Designing a minibinder for a fungal BolA domain

How does a small helical protein grip a surface that mixes greasy side chains, charges and exposed backbone? Covering a nonpolar group is usually favorable, but covering a polar one strips away water that the binder must replace. That is the problem posed by our target, a BolA domain-containing protein from Pezizomycotina, at a site spanning helices, strands and loops.

The target sequence is: MDPRLPQTLSNLHINESTPATMASTSGELAETQRITPEVLKSKLIEKLEATHVEIDDKDGCGQMIEAIIVSPQFTKKTTLARHRLVNAALKEEIAAIHAWSPKCHTPEEWEKKKPQA

Our starting binder, 81 residues long, is: SEEEEEAGMSPEERILFRAARRLGRRFIRKHPKIWRMLKKIKSKLMKIIIIKRTLERDAERDPEIAEYMYDIIMYLVEKLQ

Each variant is made from the incumbent, the best design so far, and compared with it. All structures and binding effects here come from computation, not measurement.

Is predicted binding preserved, improved or reduced following Ile49Ala? It is greatly improved. In the binder's fourth helix, Ile49 lies against target Met64, His98 and Ala99. Alanine touches only Met64, while binder Lys52 gains a hydrogen bond to the backbone of target Ala95. The smaller side chain may let the helix settle more comfortably. This variant becomes the incumbent.

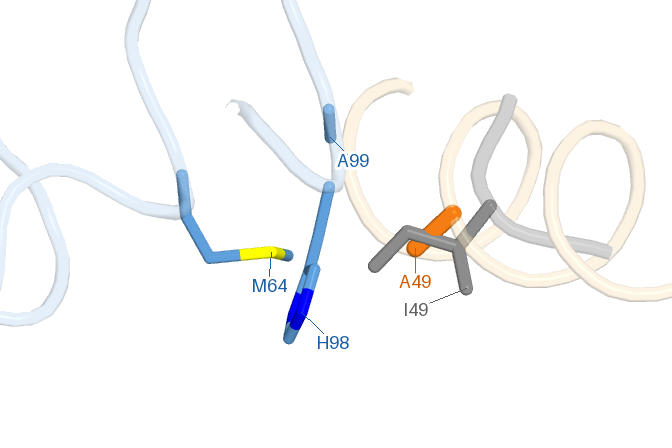
Ile49Ala is shown with the old side chain in gray, the new in orange, and target Met64, His98 and Ala99 in blue. Here and below, any dashes link polar atoms that lie close in one sampled model; the description keeps to bonds found in a majority of the models.

Is Ala49Ile + Asp71Glu neutral as far as binding goes? No, it is predicted to be very detrimental. Isoleucine recovers its old contacts, and binder Lys52 loses its bond to target Ala95. In the binder's fifth helix, Glu71 keeps aspartate's salt bridge to target Arg84. Renewed crowding at 49 is the likely cause, though glutamate may contribute.

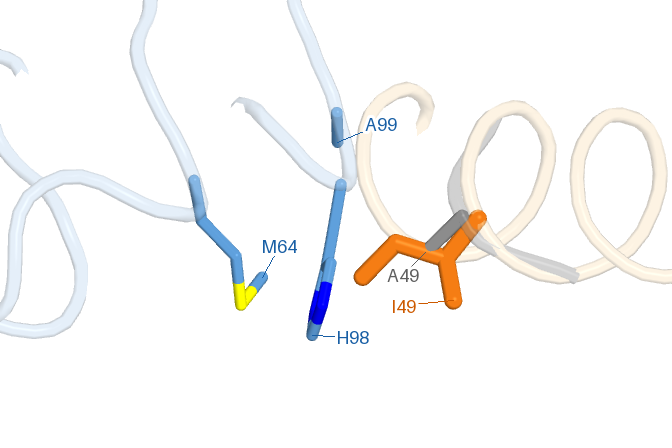
Ala49Ile is shown beside target Met64, His98 and Ala99.

If we make Met74Asn, do we lose affinity? No, predicted affinity is about the same. In the fifth helix, methionine's packing against target Leu80 and His83 gives way to a hydrogen bond with His83. One interaction seems to pay for the other, and we keep Met74.

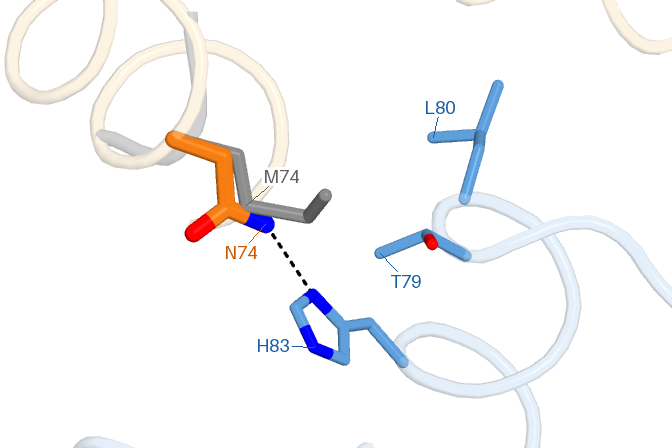
Met74Asn is shown with target Thr79, Leu80 and His83.

Is Leu45Trp + Tyr70Leu expected to bind worse than the incumbent? Yes, far worse. Binder Leu45 nestles among target Lys58, Met64, Glu66 and Ala99, while binder Tyr70 touches target Ile94 and hydrogen-bonds to its backbone. The variant cannot be placed reliably on the target. Tryptophan may be too bulky, and leucine lacks tyrosine's hydroxyl, but we cannot separate the effects.

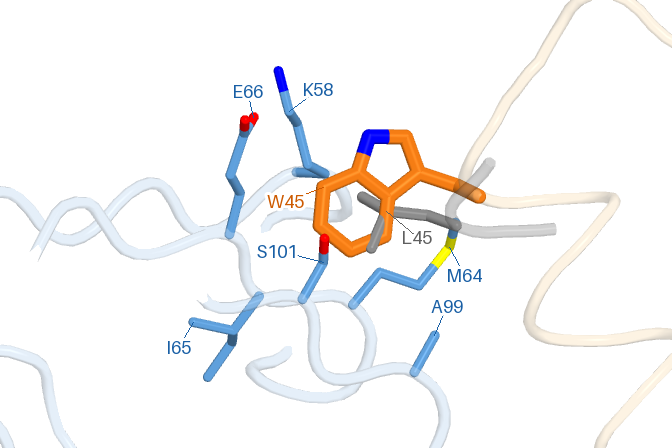
Leu45Trp is shown among target Lys58, Met64, Glu66 and Ala99.

Does Ile15Phe preserve, improve or reduce binding? It roughly preserves it, by prediction. Neither side chain at this second-helix position makes lasting contact with the target, so the ring presumably has nothing to grip. The incumbent stays.

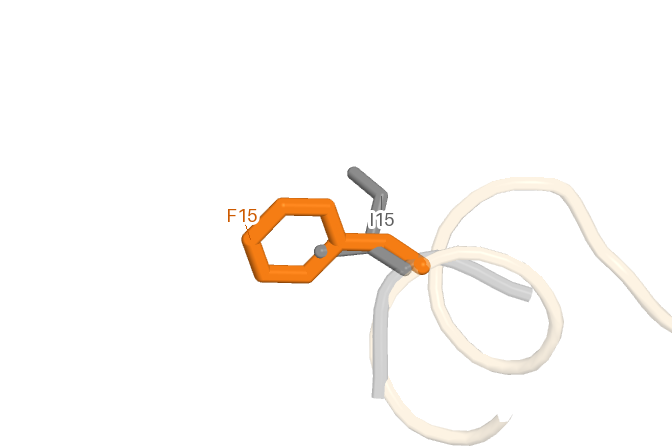
Ile15Phe is shown with the old binder laid onto the new pose and no target residue near enough to draw.

Is Met9Tyr + Lys52Leu a neutral change? No, computed binding is far weaker, and the complex has no dependable arrangement. Met9, in a binder loop, only grazes target Leu80, but binder Lys52 hydrogen-bonds to the backbone of target Ile94, Ala95 and Ile97. Lysine's ammonium group suits carbonyl oxygens, to which a leucine side chain can donate nothing. That loss is a plausible cause, although Tyr9 is not tested alone.

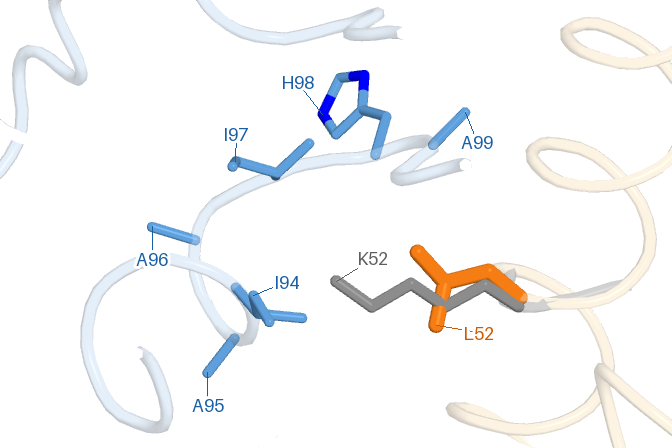
Lys52Leu is shown near target Ile94 through Ala99, with the variant laid onto the earlier design's pose.

If we make Leu45Phe, does affinity fall? Yes, predicted affinity falls steeply. This fourth-helix position keeps all its target partners and adds Ser101, but binder Ala49 loses touch with target Met64. The rigid ring may prop the helix away from the surface, so an extra contact need not mean a better fit.

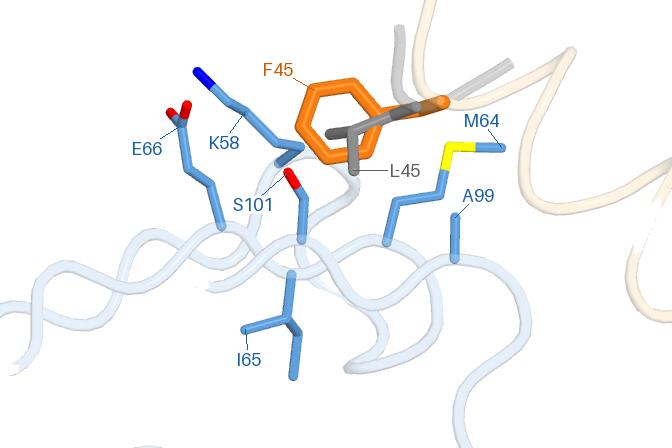
Leu45Phe is shown among target Lys58, Met64, Glu66, Ala99 and Ser101.

Is Ala49Val + Lys52Asn worse than the incumbent? Yes, its modelled binding is much worse. Valine still touches target Met64, and binder Phe17 gains contact with target Leu80. Asparagine, however, bonds to the backbone of target His98 in place of lysine's partners. Its shorter reach, valine's extra bulk, or both could be responsible.

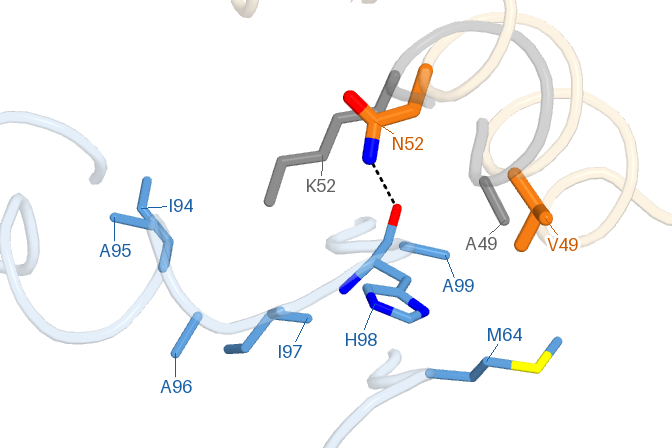
Ala49Val + Lys52Asn is shown with target Met64 and Ile94 through Ala99.

Is binding preserved, improved or reduced following Met74Leu? It is predicted to improve. Leucine keeps methionine's contacts with target Leu80 and His83 and adds Thr79. Being similarly nonpolar but less flexible, it may give up less freedom on binding. The new incumbent carries Ala49 and Leu74.

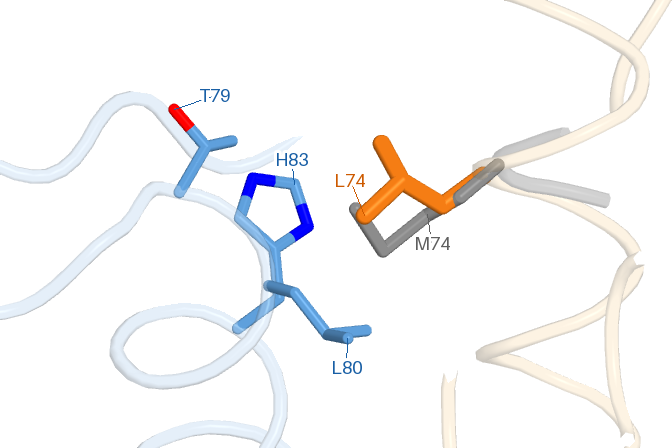
Met74Leu is shown beside target Thr79, Leu80 and His83.

Is Glu13Pro + Asp71Leu neutral for binding? No, the prediction is strongly unfavorable, with no trustworthy placement of the binder. Binder Glu13 hydrogen-bonds to target Thr78, and binder Asp71 pairs with target Arg84. Neither new side chain can do the same, and proline may also disturb the binder's second helix.

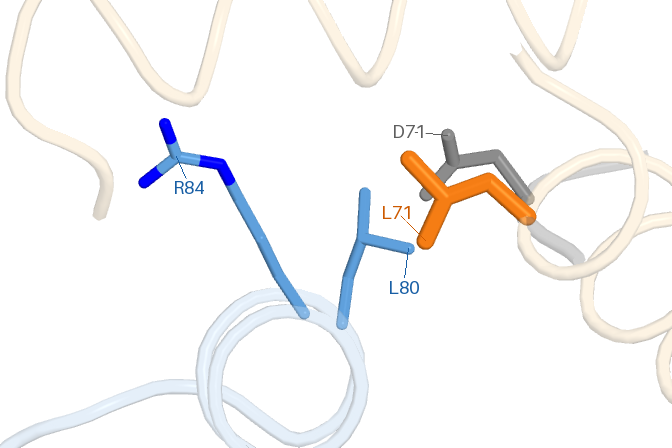
Asp71Leu is shown with target Leu80 and Arg84.

Do we lose affinity with Phe17Tyr + Asp71Tyr? No, we are predicted to gain it. Binder residue 17 only brushes target Leu80 in either form. Tyr71 gives up the salt bridge, but lies against target Leu80 and Arg84 and hydrogen-bonds to Asn87. Binder Tyr70 gains packing with target His83 and Trp100 and a hydrogen bond to His83, while binder Glu13, Ala49 and Leu74 lose some contact. A ring with a polar tip seems to suit this mixed surface, though the gain belongs to the pair. Both mutations join the incumbent.

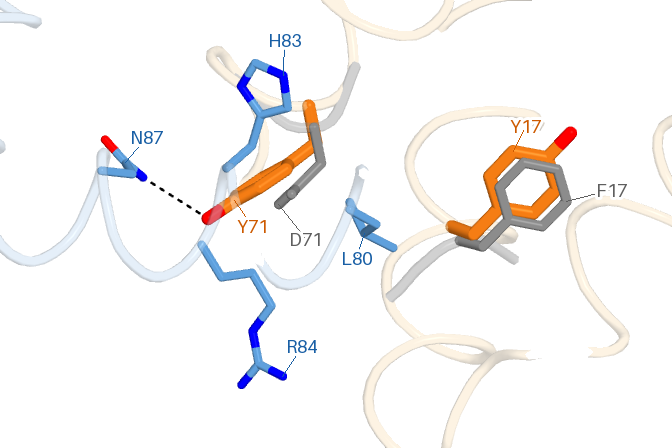
Phe17Tyr + Asp71Tyr is shown with target Leu80, His83, Arg84 and Asn87.

Is Glu12Gln + Leu45Lys worse at binding than this new incumbent? Yes, far worse by computation, and its position on the target is uncertain. Binder Glu12 scarcely reaches target Arg84, whereas Leu45 is well surrounded. Placing a charge against target Met64 and Ala99 is probably the costlier change, even with Glu66 nearby.

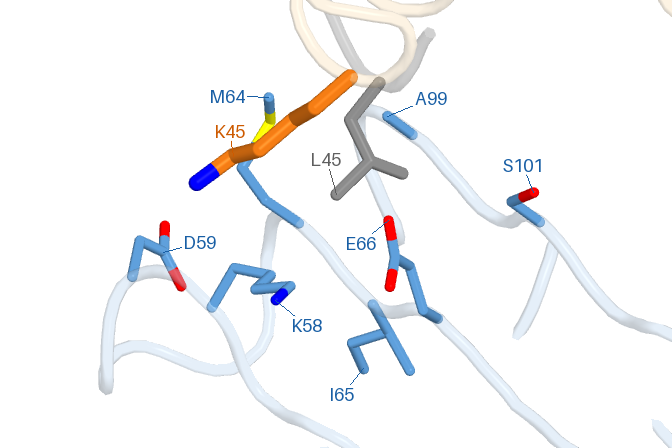
Leu45Lys is shown near target Lys58, Met64, Glu66 and Ala99, with the variant laid onto the earlier design's pose.

Does Ile15Leu + Tyr71Asp leave binding preserved, improved or reduced? Predicted binding is reduced. Binder residue 15 still has no steady partner. Asp71 restores the salt bridge to target Arg84 but loses the bond to Asn87. Binder Leu74 regains some packing, yet binder Met9 and Leu16 leave target Leu80, and binder Tyr70 loses its bond to target His83. Since Tyr17 remains, this points to Tyr71 as the likelier source of the earlier gain.

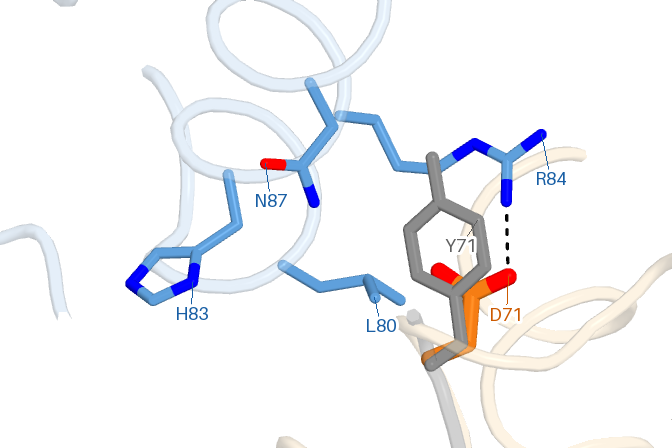
Tyr71Asp is shown beside target Leu80, His83, Arg84 and Asn87.

Is Leu74Asp neutral? No, it weakens modelled binding. Aspartate keeps leucine's contact with target His83 and adds a hydrogen bond, but binder Tyr70 loses its hold on target His83 and Trp100. Aspartate may compete with the tyrosine for histidine, and partly burying its charge could cost more than the new bond repays.

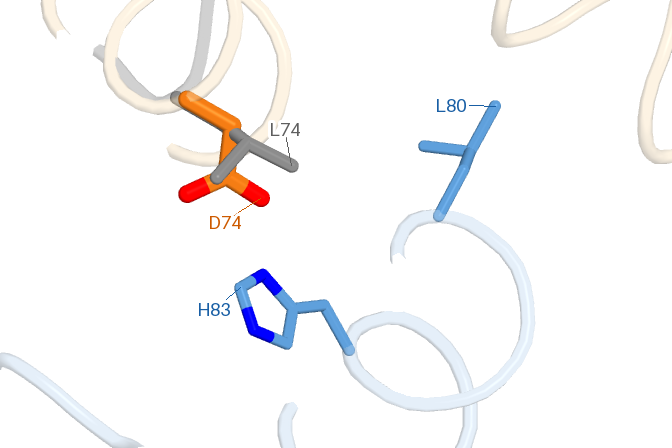
Leu74Asp is shown with target Leu80 and His83.

If we make Leu16Glu + Tyr71Trp, do we lose affinity? Yes, the predicted loss is large. Leu16, in the binder's second helix, covers target Leu80 and Arg84, while glutamate hardly meets Arg84 despite its opposite charge. Trp71 touches target Arg84 and Asn87 but lacks tyrosine's hydrogen bond and Leu80 contact. Both mutations withdraw packing from Leu80, which may explain the drop.

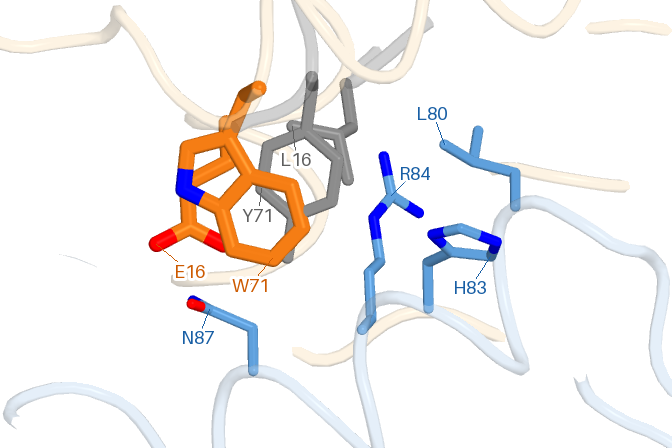
Leu16Glu + Tyr71Trp is shown with target Leu80, His83, Arg84 and Asn87.

Is Glu13Ile + Tyr71Trp a worse binder than the incumbent? Yes, it is expected to be far worse. Ile13 keeps contact with target Ala81 and adds Leu80, and Trp71 spreads over target Leu80, His83, Arg84 and Asn87. The hydrogen bond to Asn87 is again missing, but the contacts do not clearly explain so large a loss.

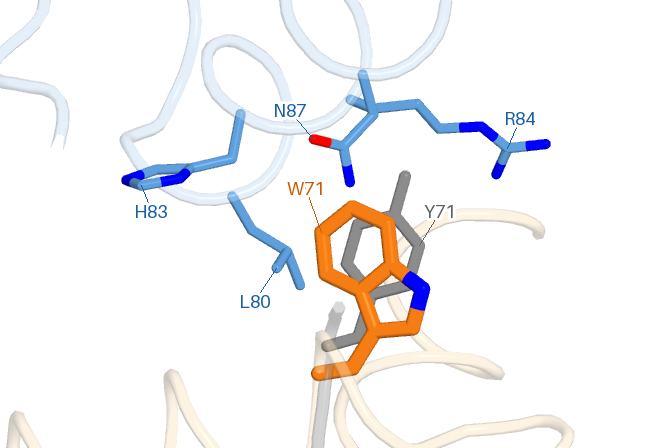
Tyr71Trp is shown among target Leu80, His83, Arg84 and Asn87.

Is binding preserved, improved or reduced following Lys52Arg + Tyr71Glu? It is sharply reduced in the prediction. Arginine keeps lysine's backbone bonds, with its packing shifted from target His98 to Ala95. Glu71 touches target Leu80 and pairs with Arg84, but does not bond to Asn87. Losing tyrosine probably hurts again, though the bulkier arginine may share the blame.

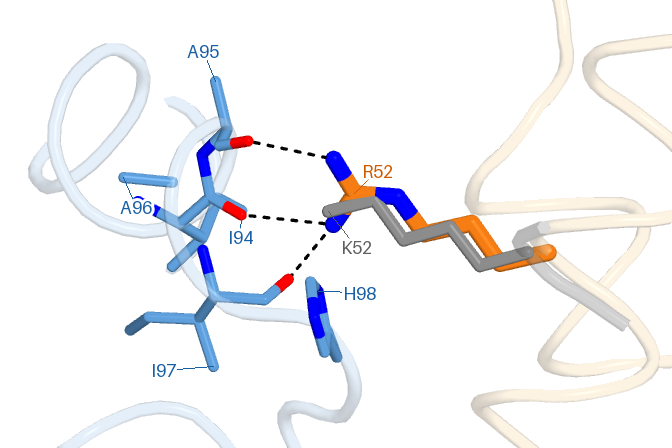
Lys52Arg is shown beside target Ile94 through His98.

The best design overall carries Phe17Tyr + Ile49Ala + Asp71Tyr + Met74Leu. It is predicted to bind far better than the start, and its interface is modelled with confidence.

Its sequence is: SEEEEEAGMSPEERILYRAARRLGRRFIRKHPKIWRMLKKIKSKLMKIAIIKRTLERDAERDPEIAEYMYYIILYLVEKLQ

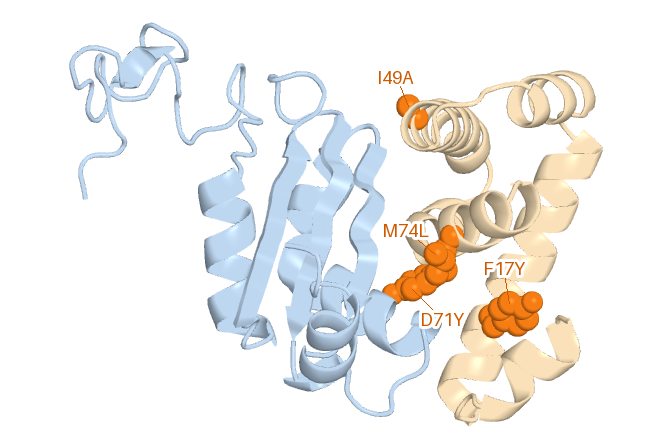
The final complex is shown with the target in pale blue, the binder in pale orange, and side chains that differ from the start as orange spheres.

So what does this target want? Along the binder's fourth helix, the predictions favor leucine at 45 and a small alanine at 49, both against target Met64, with binder Ile48 resting on target Ala99 and Ser101. They favor keeping lysine at 52 to bond with the backbone of target Ile94, Ala95 and Ile97, although it is only ever replaced alongside another mutation.

Against the target's helical face, they favor leucines at binder positions 16 and 74, covering target Leu80 and His83 respectively, and tyrosines at 70 and 71, which combine packing with hydrogen bonds to target His83 and Asn87. Of these positions, only 74 is tested alone.

The predictions argue against aromatic bulk at binder position 45, isoleucine at 49 and aspartate at 74. Less directly, they argue against charge at 16 or 45 and against tryptophan or an acid at 71. Here they favor a side chain that fits and leaves its neighbors' interactions intact over one that merely adds a contact.